Our target is an HMA domain-containing protein from Prevotellaceae, and the sequence we are working with may be just one domain of it: MEKKIFKVNGMACDHCKAKVERTLSCLKGVDSAEVDLANHTVAVTYDEELIKPTNLKKAVDEAGYEFQV

The site is a patch of helices and loops with a little strand at its edge. Facing it is a nanobody, which starts out as: QVQLVESGGGLVQAGGSLRLSCAASRYIDSNAAMAWFRRAPGKEREFVAAIWGRRGRTYYADSVKGRFTISRDHAKNTVSLQMNSLRPEDTAVYYCAILSSKLYLLLEGEYEYWGQGTRVTVSA

The predicted pose of the binder on its target:
């Protein structure tokens, strides 16, 4: 299990927060995702044997945001 | 190759309960997700619930959250879906599926193995 904080550009409101959190939580290997709108970040707890930061980035980028690894 | 066989479907009145079961023909690695999907008449197949990982992490569609419970038994290679407080809109064919190496739990096209389905009918 890893817990890391990632920068995510393009999140402006509570709707954006919910979408990013749901996008990450629907990935196999993600235990939790918690967005901090004020800091433009997401804290992700994930199983590094199942999923990698590049997979998180791909999912969030496809959802319309810019996830920085 | 994995074969999946669902059972437990049937006719039930609204407010009732059913328990679905799915048996796999081989051992399923704990890192694979086992999931339920359903197809209502005239609609596309939709995600219901999944369970994965050594700790049994779960994810539920919003429409069933709080009413349905997914569980699994690794020793028996089975996954079950306890369905409570059933509604007519839960009427569907329910399918068991396995997501082996892919990551997107909600995307049916990522699942490698599928059962034949079991029919659930919820009458008013």

All the structures here come from a model, and every effect on binding is a prediction from assessing those interfaces, with nothing measured. Residues are numbered sequentially along each chain, without an antibody numbering scheme.

Let's get our bearings from target K28, in a loop. The binder's CDR3 runs past it and on to target C26, L27, I51, N55, A59 and E62. CDR1 meets target K28 and L50, while CDR2 reaches from target S25 to D31. Each mutant is built on the best design so far and compared with it.

We begin with L107->P in CDR3, which is predicted to bind far more weakly. The leucine has no steady contact with the target, yet with proline the binder cannot be placed with confidence. Proline restricts the backbone and lacks an amide hydrogen, so it may distort the neighboring stretch of CDR3 that does make contact.

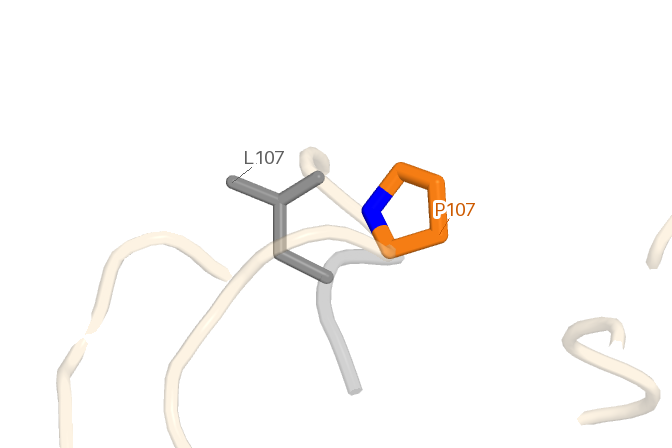
L107->P is laid onto the earlier pose, with the old side chain gray and the new one orange; target residues, blue in close-ups, are too distant to appear here. Only one of the repeated predictions is pictured each time, with dashes for its possible hydrogen bonds; the description keeps to bonds found in a majority of the models.

S100->D, also in CDR3, comes out about level in the prediction. Serine and aspartate both hydrogen-bond to target K28 through their backbone, which may be why the swap matters so little. The added negative charge brings no evident benefit, even near a lysine, and we keep serine.

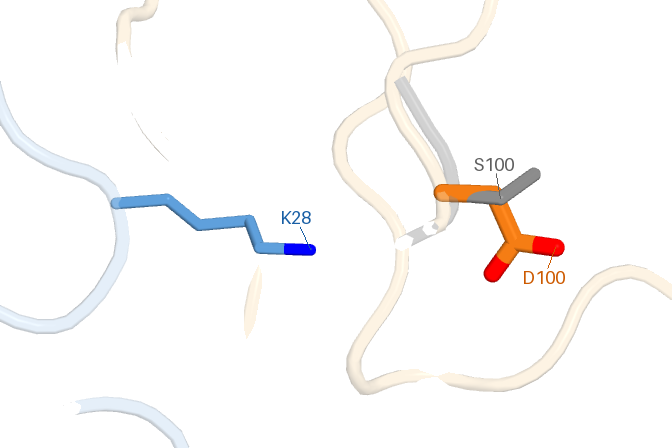
S100->D is shown with target K28.

Now two CDR3 changes together, K102->Y + Y104->F. This mutant comes out far behind in the prediction. Binder K102 makes a backbone hydrogen bond to target K28, while binder Y104 lies against target L27 and A59 and hydrogen-bonds to E62. The mutant has no reliable pose. Phenylalanine lacks the hydroxyl for that E62 bond, and tyrosine at 102 removes a charge, but we cannot divide the blame.

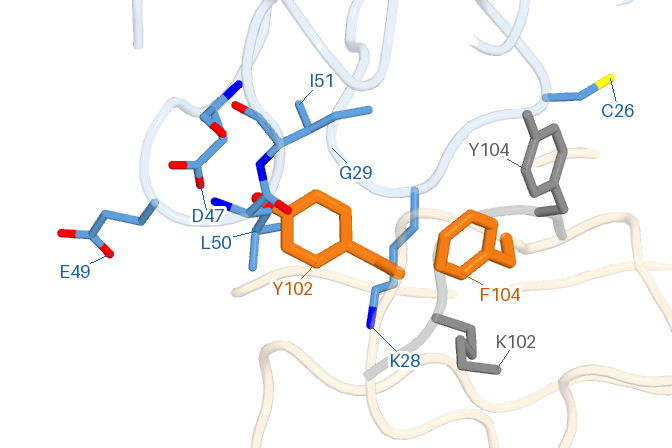
K102->Y + Y104->F is laid onto the earlier pose, near target C26, K28, G29, D47, E49, L50 and I51.

With K102->E alone, predicted binding is again much weaker. In place of the backbone hydrogen bond to target K28, we have a complex too uncertain to read. Glutamate could in principle make the same bond, so the lysine side chain probably contributes something else, perhaps to loop shape or charge balance.

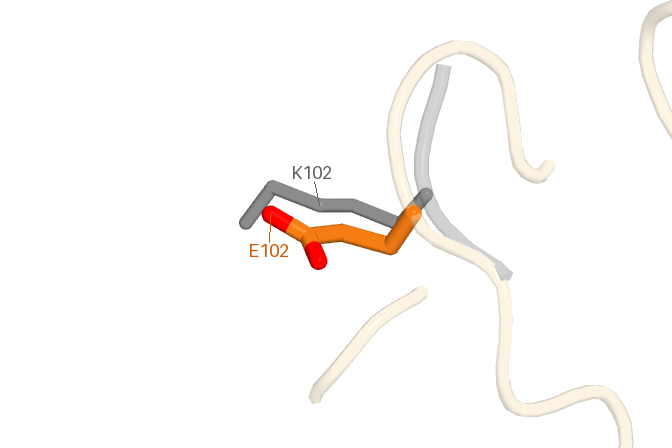
K102->E is shown with no target residue near enough to draw.

Over in CDR1, N31->I is predicted to bind far more weakly. The asparagine rests against target L50 and hydrogen-bonds through its backbone to target K28; with isoleucine, no dependable arrangement emerges. Isoleucine branches right beside the backbone, and that shape may be awkward here.

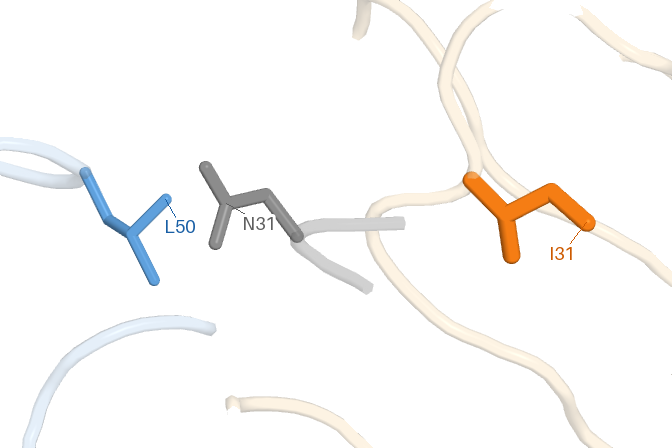
N31->I is laid onto the earlier pose beside target L50.

R57->K + L99->D pairs a CDR2 change with a CDR3 change, and falls far behind in the prediction. Binder R57 forms a salt bridge with target D31, and binder L99 just grazes target K28. After the changes, the binder's position is uncertain. Lysine keeps the charge at 57, while aspartate puts a charge in place of a hydrophobic group, but either could be responsible.

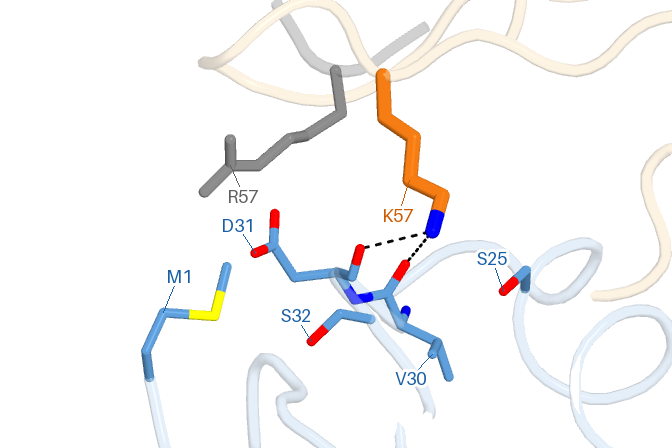
R57->K is shown with target M1, S25, V30, D31 and S32.

Next is L107->R + E112->D, both in CDR3, and this mutant is predicted to bind more tightly. Neither original residue holds a steady contact with the target. Now binder R107 forms a salt bridge with target E62, on a helix, while binder D112 remains unengaged. The new charge pair is a plausible explanation, though neither change is tested alone. We carry both forward in the best design so far.

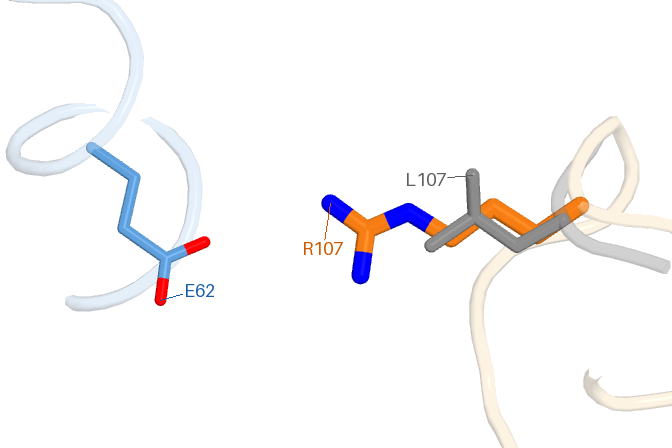
L107->R is shown with target E62.

One position back along CDR3, L106->F comes out behind in the prediction. Leucine sits against target C26, and so does phenylalanine. The larger, flatter ring gains no new partner and may fit this helix surface less well, although the contacts do not show why.

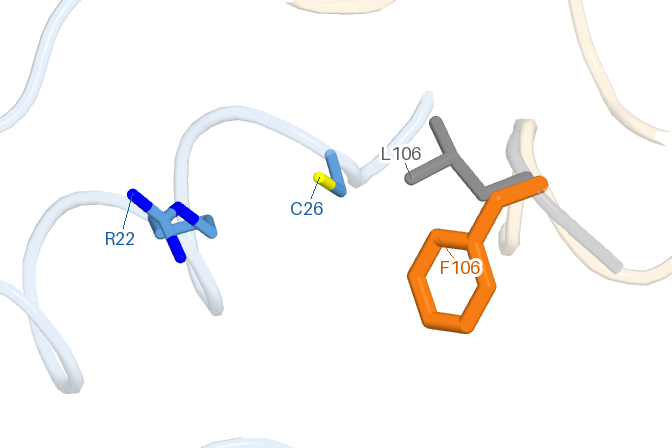
L106->F is shown with target R22 and C26.

R55->K + L103->D is predicted to bind much more weakly. In CDR2, binder R55 touches target M1 and forms a salt bridge with target D31. In CDR3, binder L103 nestles among target K28, I51 and N55, its backbone hydrogen-bonded to that of K28. The mutant yields no trustworthy pose. Burying an aspartate in the leucine's place is likely to be costly, but this pair does not isolate that effect.

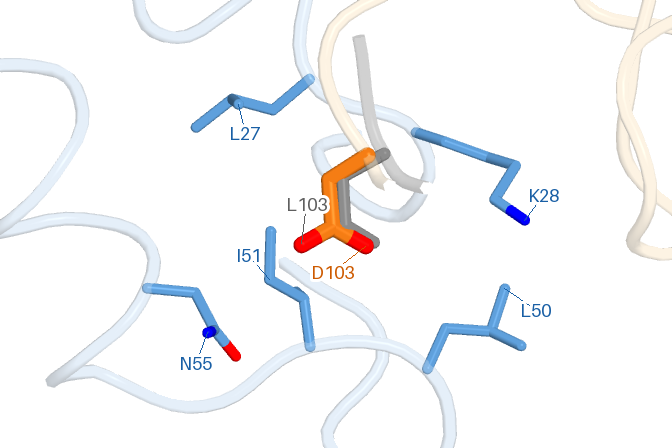
L103->D is shown with target L27, K28, L50, I51 and N55.

Back in CDR1, A33->V comes out behind in the prediction. Alanine only brushes target K28, whereas valine presses against it. Meanwhile, the backbone hydrogen bond from binder K102 to that same lysine disappears. The extra bulk may disturb how the lysine is held, so more contact in one place costs a bond in another.

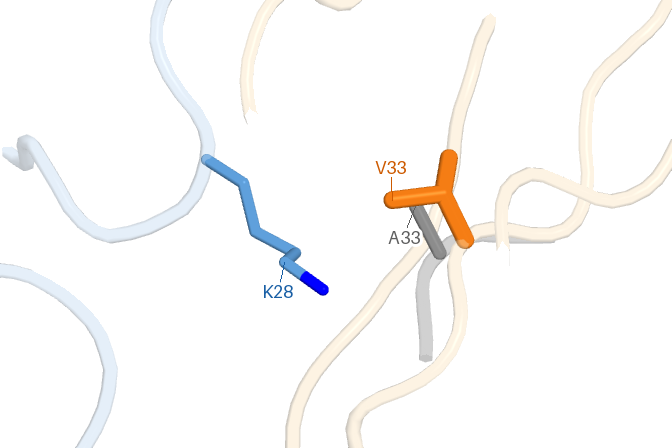
A33->V is shown with target K28.

Take L103->E, a single change in CDR3. Predicted binding is far weaker. The backbone hydrogen bond with target K28 survives, and glutamate still lies against target I51 and N55, though it trades packing against K28 for L27. So a carboxylate now sits beside hydrophobic side chains. The likely cost is stripping water from that charge without giving it a partner.

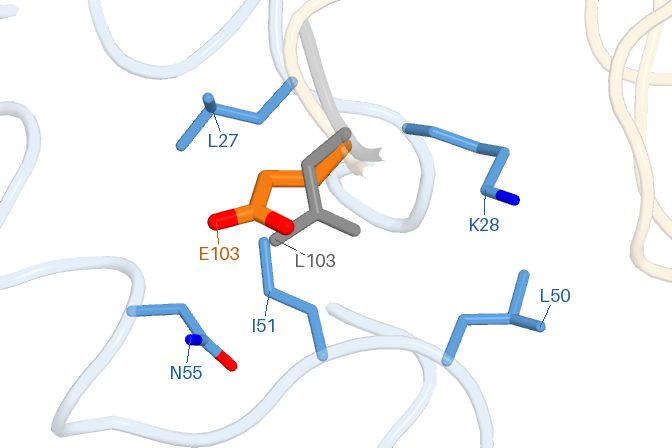
L103->E is shown with target L27, K28, L50, I51 and N55.

S101->Q, in the same loop, leaves predicted binding about the same. Serine makes only glancing contact with target K28, and the longer glutamine does no more. This position seems to have room to spare, and we stay with serine.

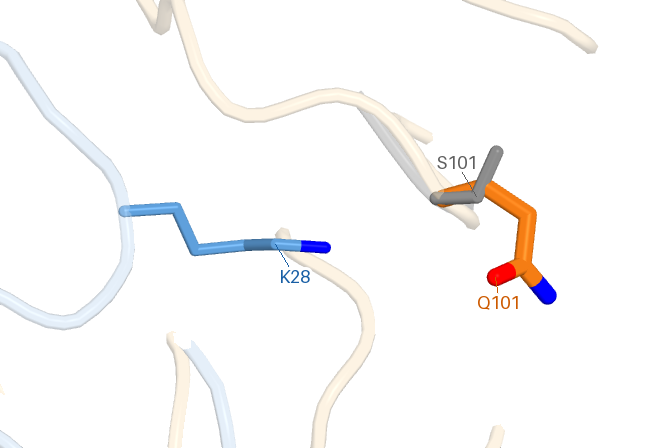
S101->Q is shown with target K28.

L105->I, also in CDR3, is predicted to bind more weakly. Leucine fits against target C26, L27 and K28. Isoleucine keeps the backbone-to-backbone hydrogen bond with C26 but loses the L27 contact. Elsewhere, binder R57 exchanges its salt bridge with target D31 for a hydrogen bond to the backbone of target V30. These side chains are isomers, so shape appears to matter here beyond being hydrophobic.

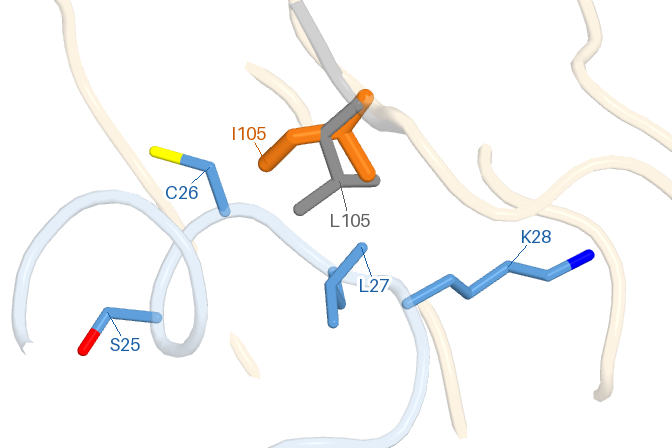
L105->I is shown with target S25, C26, L27 and K28.

We return to CDR1 with N31->W, which comes out far behind in the prediction. Tryptophan preserves both the backbone hydrogen bond to target K28 and the contact with target L50, so the contacts don't explain the drop. Its large ring system may simply be hard to accommodate.

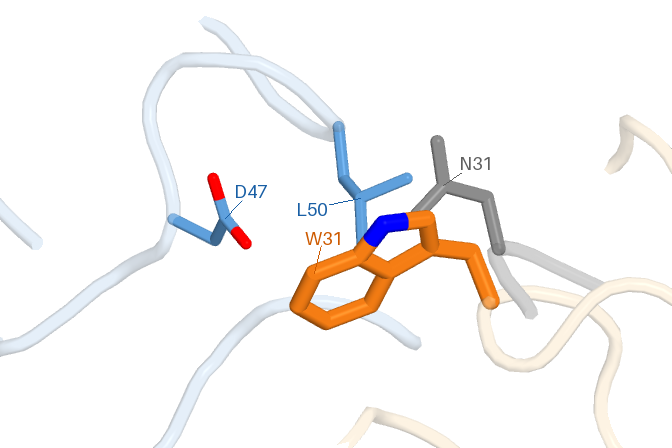
N31->W is shown with target D47 and L50.

With L106->W in CDR3, the nanobody is predicted to bind more weakly. Tryptophan contacts target C26, as leucine does, and picks up nothing else. Both aromatic replacements have now fallen behind, which suggests that this spot prefers the smaller, aliphatic side chain.

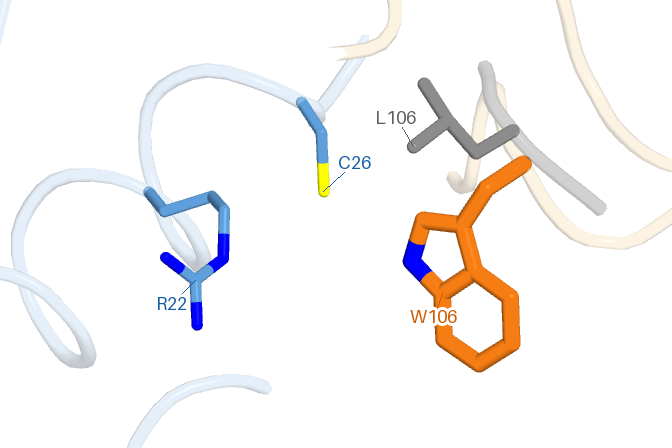
L106->W is shown with target R22 and C26.

N31->L in CDR1 comes out roughly even in the prediction. Leucine retains the backbone bond to target K28 and the contact with target L50. It is close to asparagine in size and branches at the same carbon, so alongside isoleucine and tryptophan, it suggests that shape counts for more than polarity here. Asparagine stays.

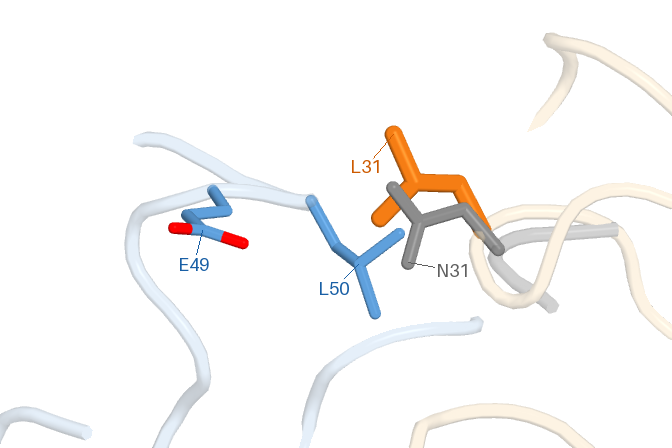
N31->L is shown with target E49 and L50.

In CDR2, R57->S is predicted to bind more tightly. Arginine lies against target D31, on a strand, and forms a salt bridge with it; serine makes a hydrogen bond to the same residue. Why would that help? An exposed salt bridge competes with water, and a long side chain gives up freedom to form one, so the short polar contact may come cheaper. Serine joins the best design so far.

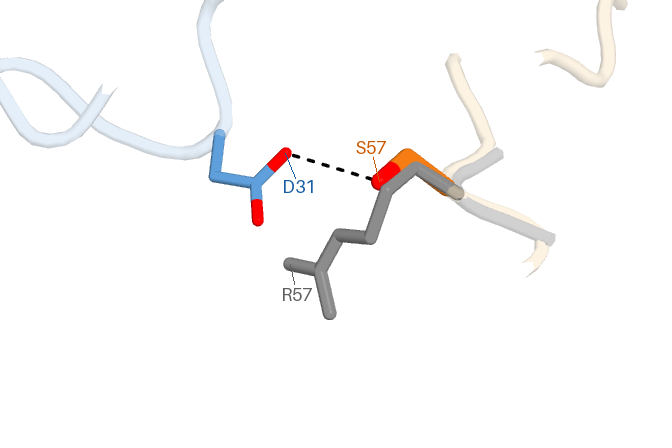
R57->S is shown with target D31.

Nearby in CDR2, Y59->V comes out ahead in the prediction. Tyrosine rests on target S25 and C26, whereas valine only skims those residues and target R22. But binder W52 gains contacts with target M1, V30 and L50, even as a salt bridge between binder D62 and target R22 is lost. Removing the ring may let CDR2 settle with its tryptophan closer to the target. We carry valine forward.

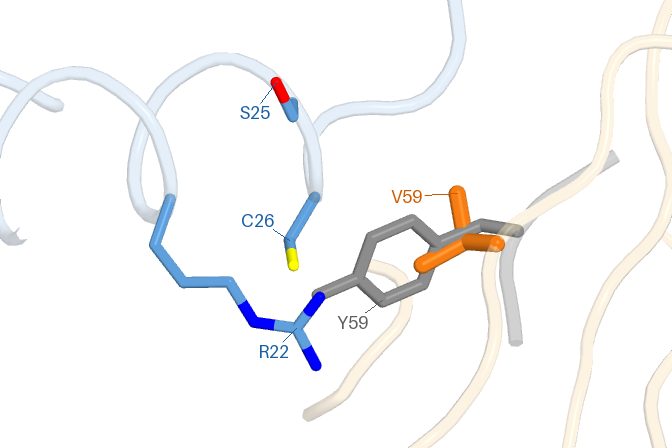
Y59->V is shown with target R22, S25 and C26.

A32->T in CDR1 makes little difference to predicted binding. Alanine scarcely reaches target K28, and threonine's added hydroxyl and methyl find nothing more to engage. We keep alanine.

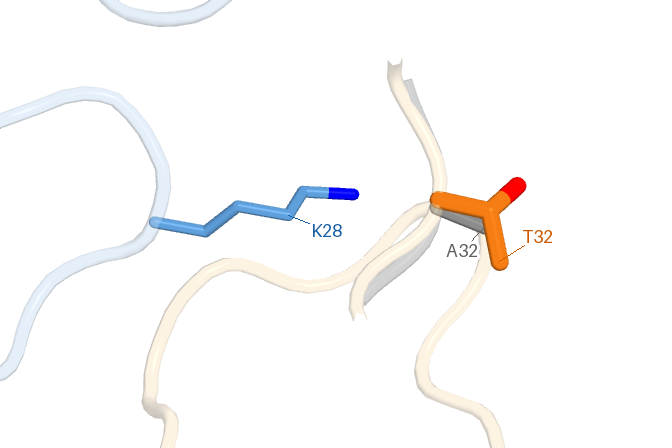
A32->T is shown with target K28.

The best design overall therefore carries R57->S + Y59->V + L107->R + E112->D. It is predicted to bind far more tightly than the start, with a confidently modelled interface, and its sequence is: QVQLVESGGGLVQAGGSLRLSCAASRYIDSNAAMAWFRRAPGKEREFVAAIWGRRGSTVYADSVKGRFTISRDHAKNTVSLQMNSLRPEDTAVYYCAILSSKLYLLREGEYDYWGQGTRVTVSA

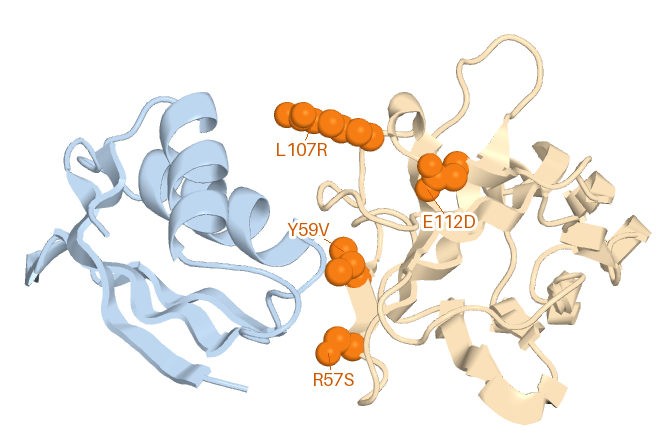
The whole final complex has the target in pale blue and the binder in pale orange, with side chains that differ from the start as orange spheres.

So what does this target want from a binder? The predictions favor one that surrounds target K28, with backbone hydrogen bonds from binder positions 31, 100, 102 and 103, and packing from binder A33, W52 and L99. They favor leucines along CDR3: at 103 against target I51 and N55, at 105 across target C26 to K28, and at 106 on target C26. At target E62, the favored design offers a hydrogen bond from binder Y104 and a positive charge from binder R107. In CDR2, the predictions prefer a short polar side chain at 57, facing target D31, and a compact one at 59, with binder W52 making broad contact.

They also favor keeping the binder's lysine at 102, its alanine at 33, and something shaped like asparagine or leucine at 31. What they advise against in the binder is a negative charge at 102 or 103, proline at 107, the larger aromatics tried at 31 and 106, and side chains that branch next to the backbone at 31, 33 or 105.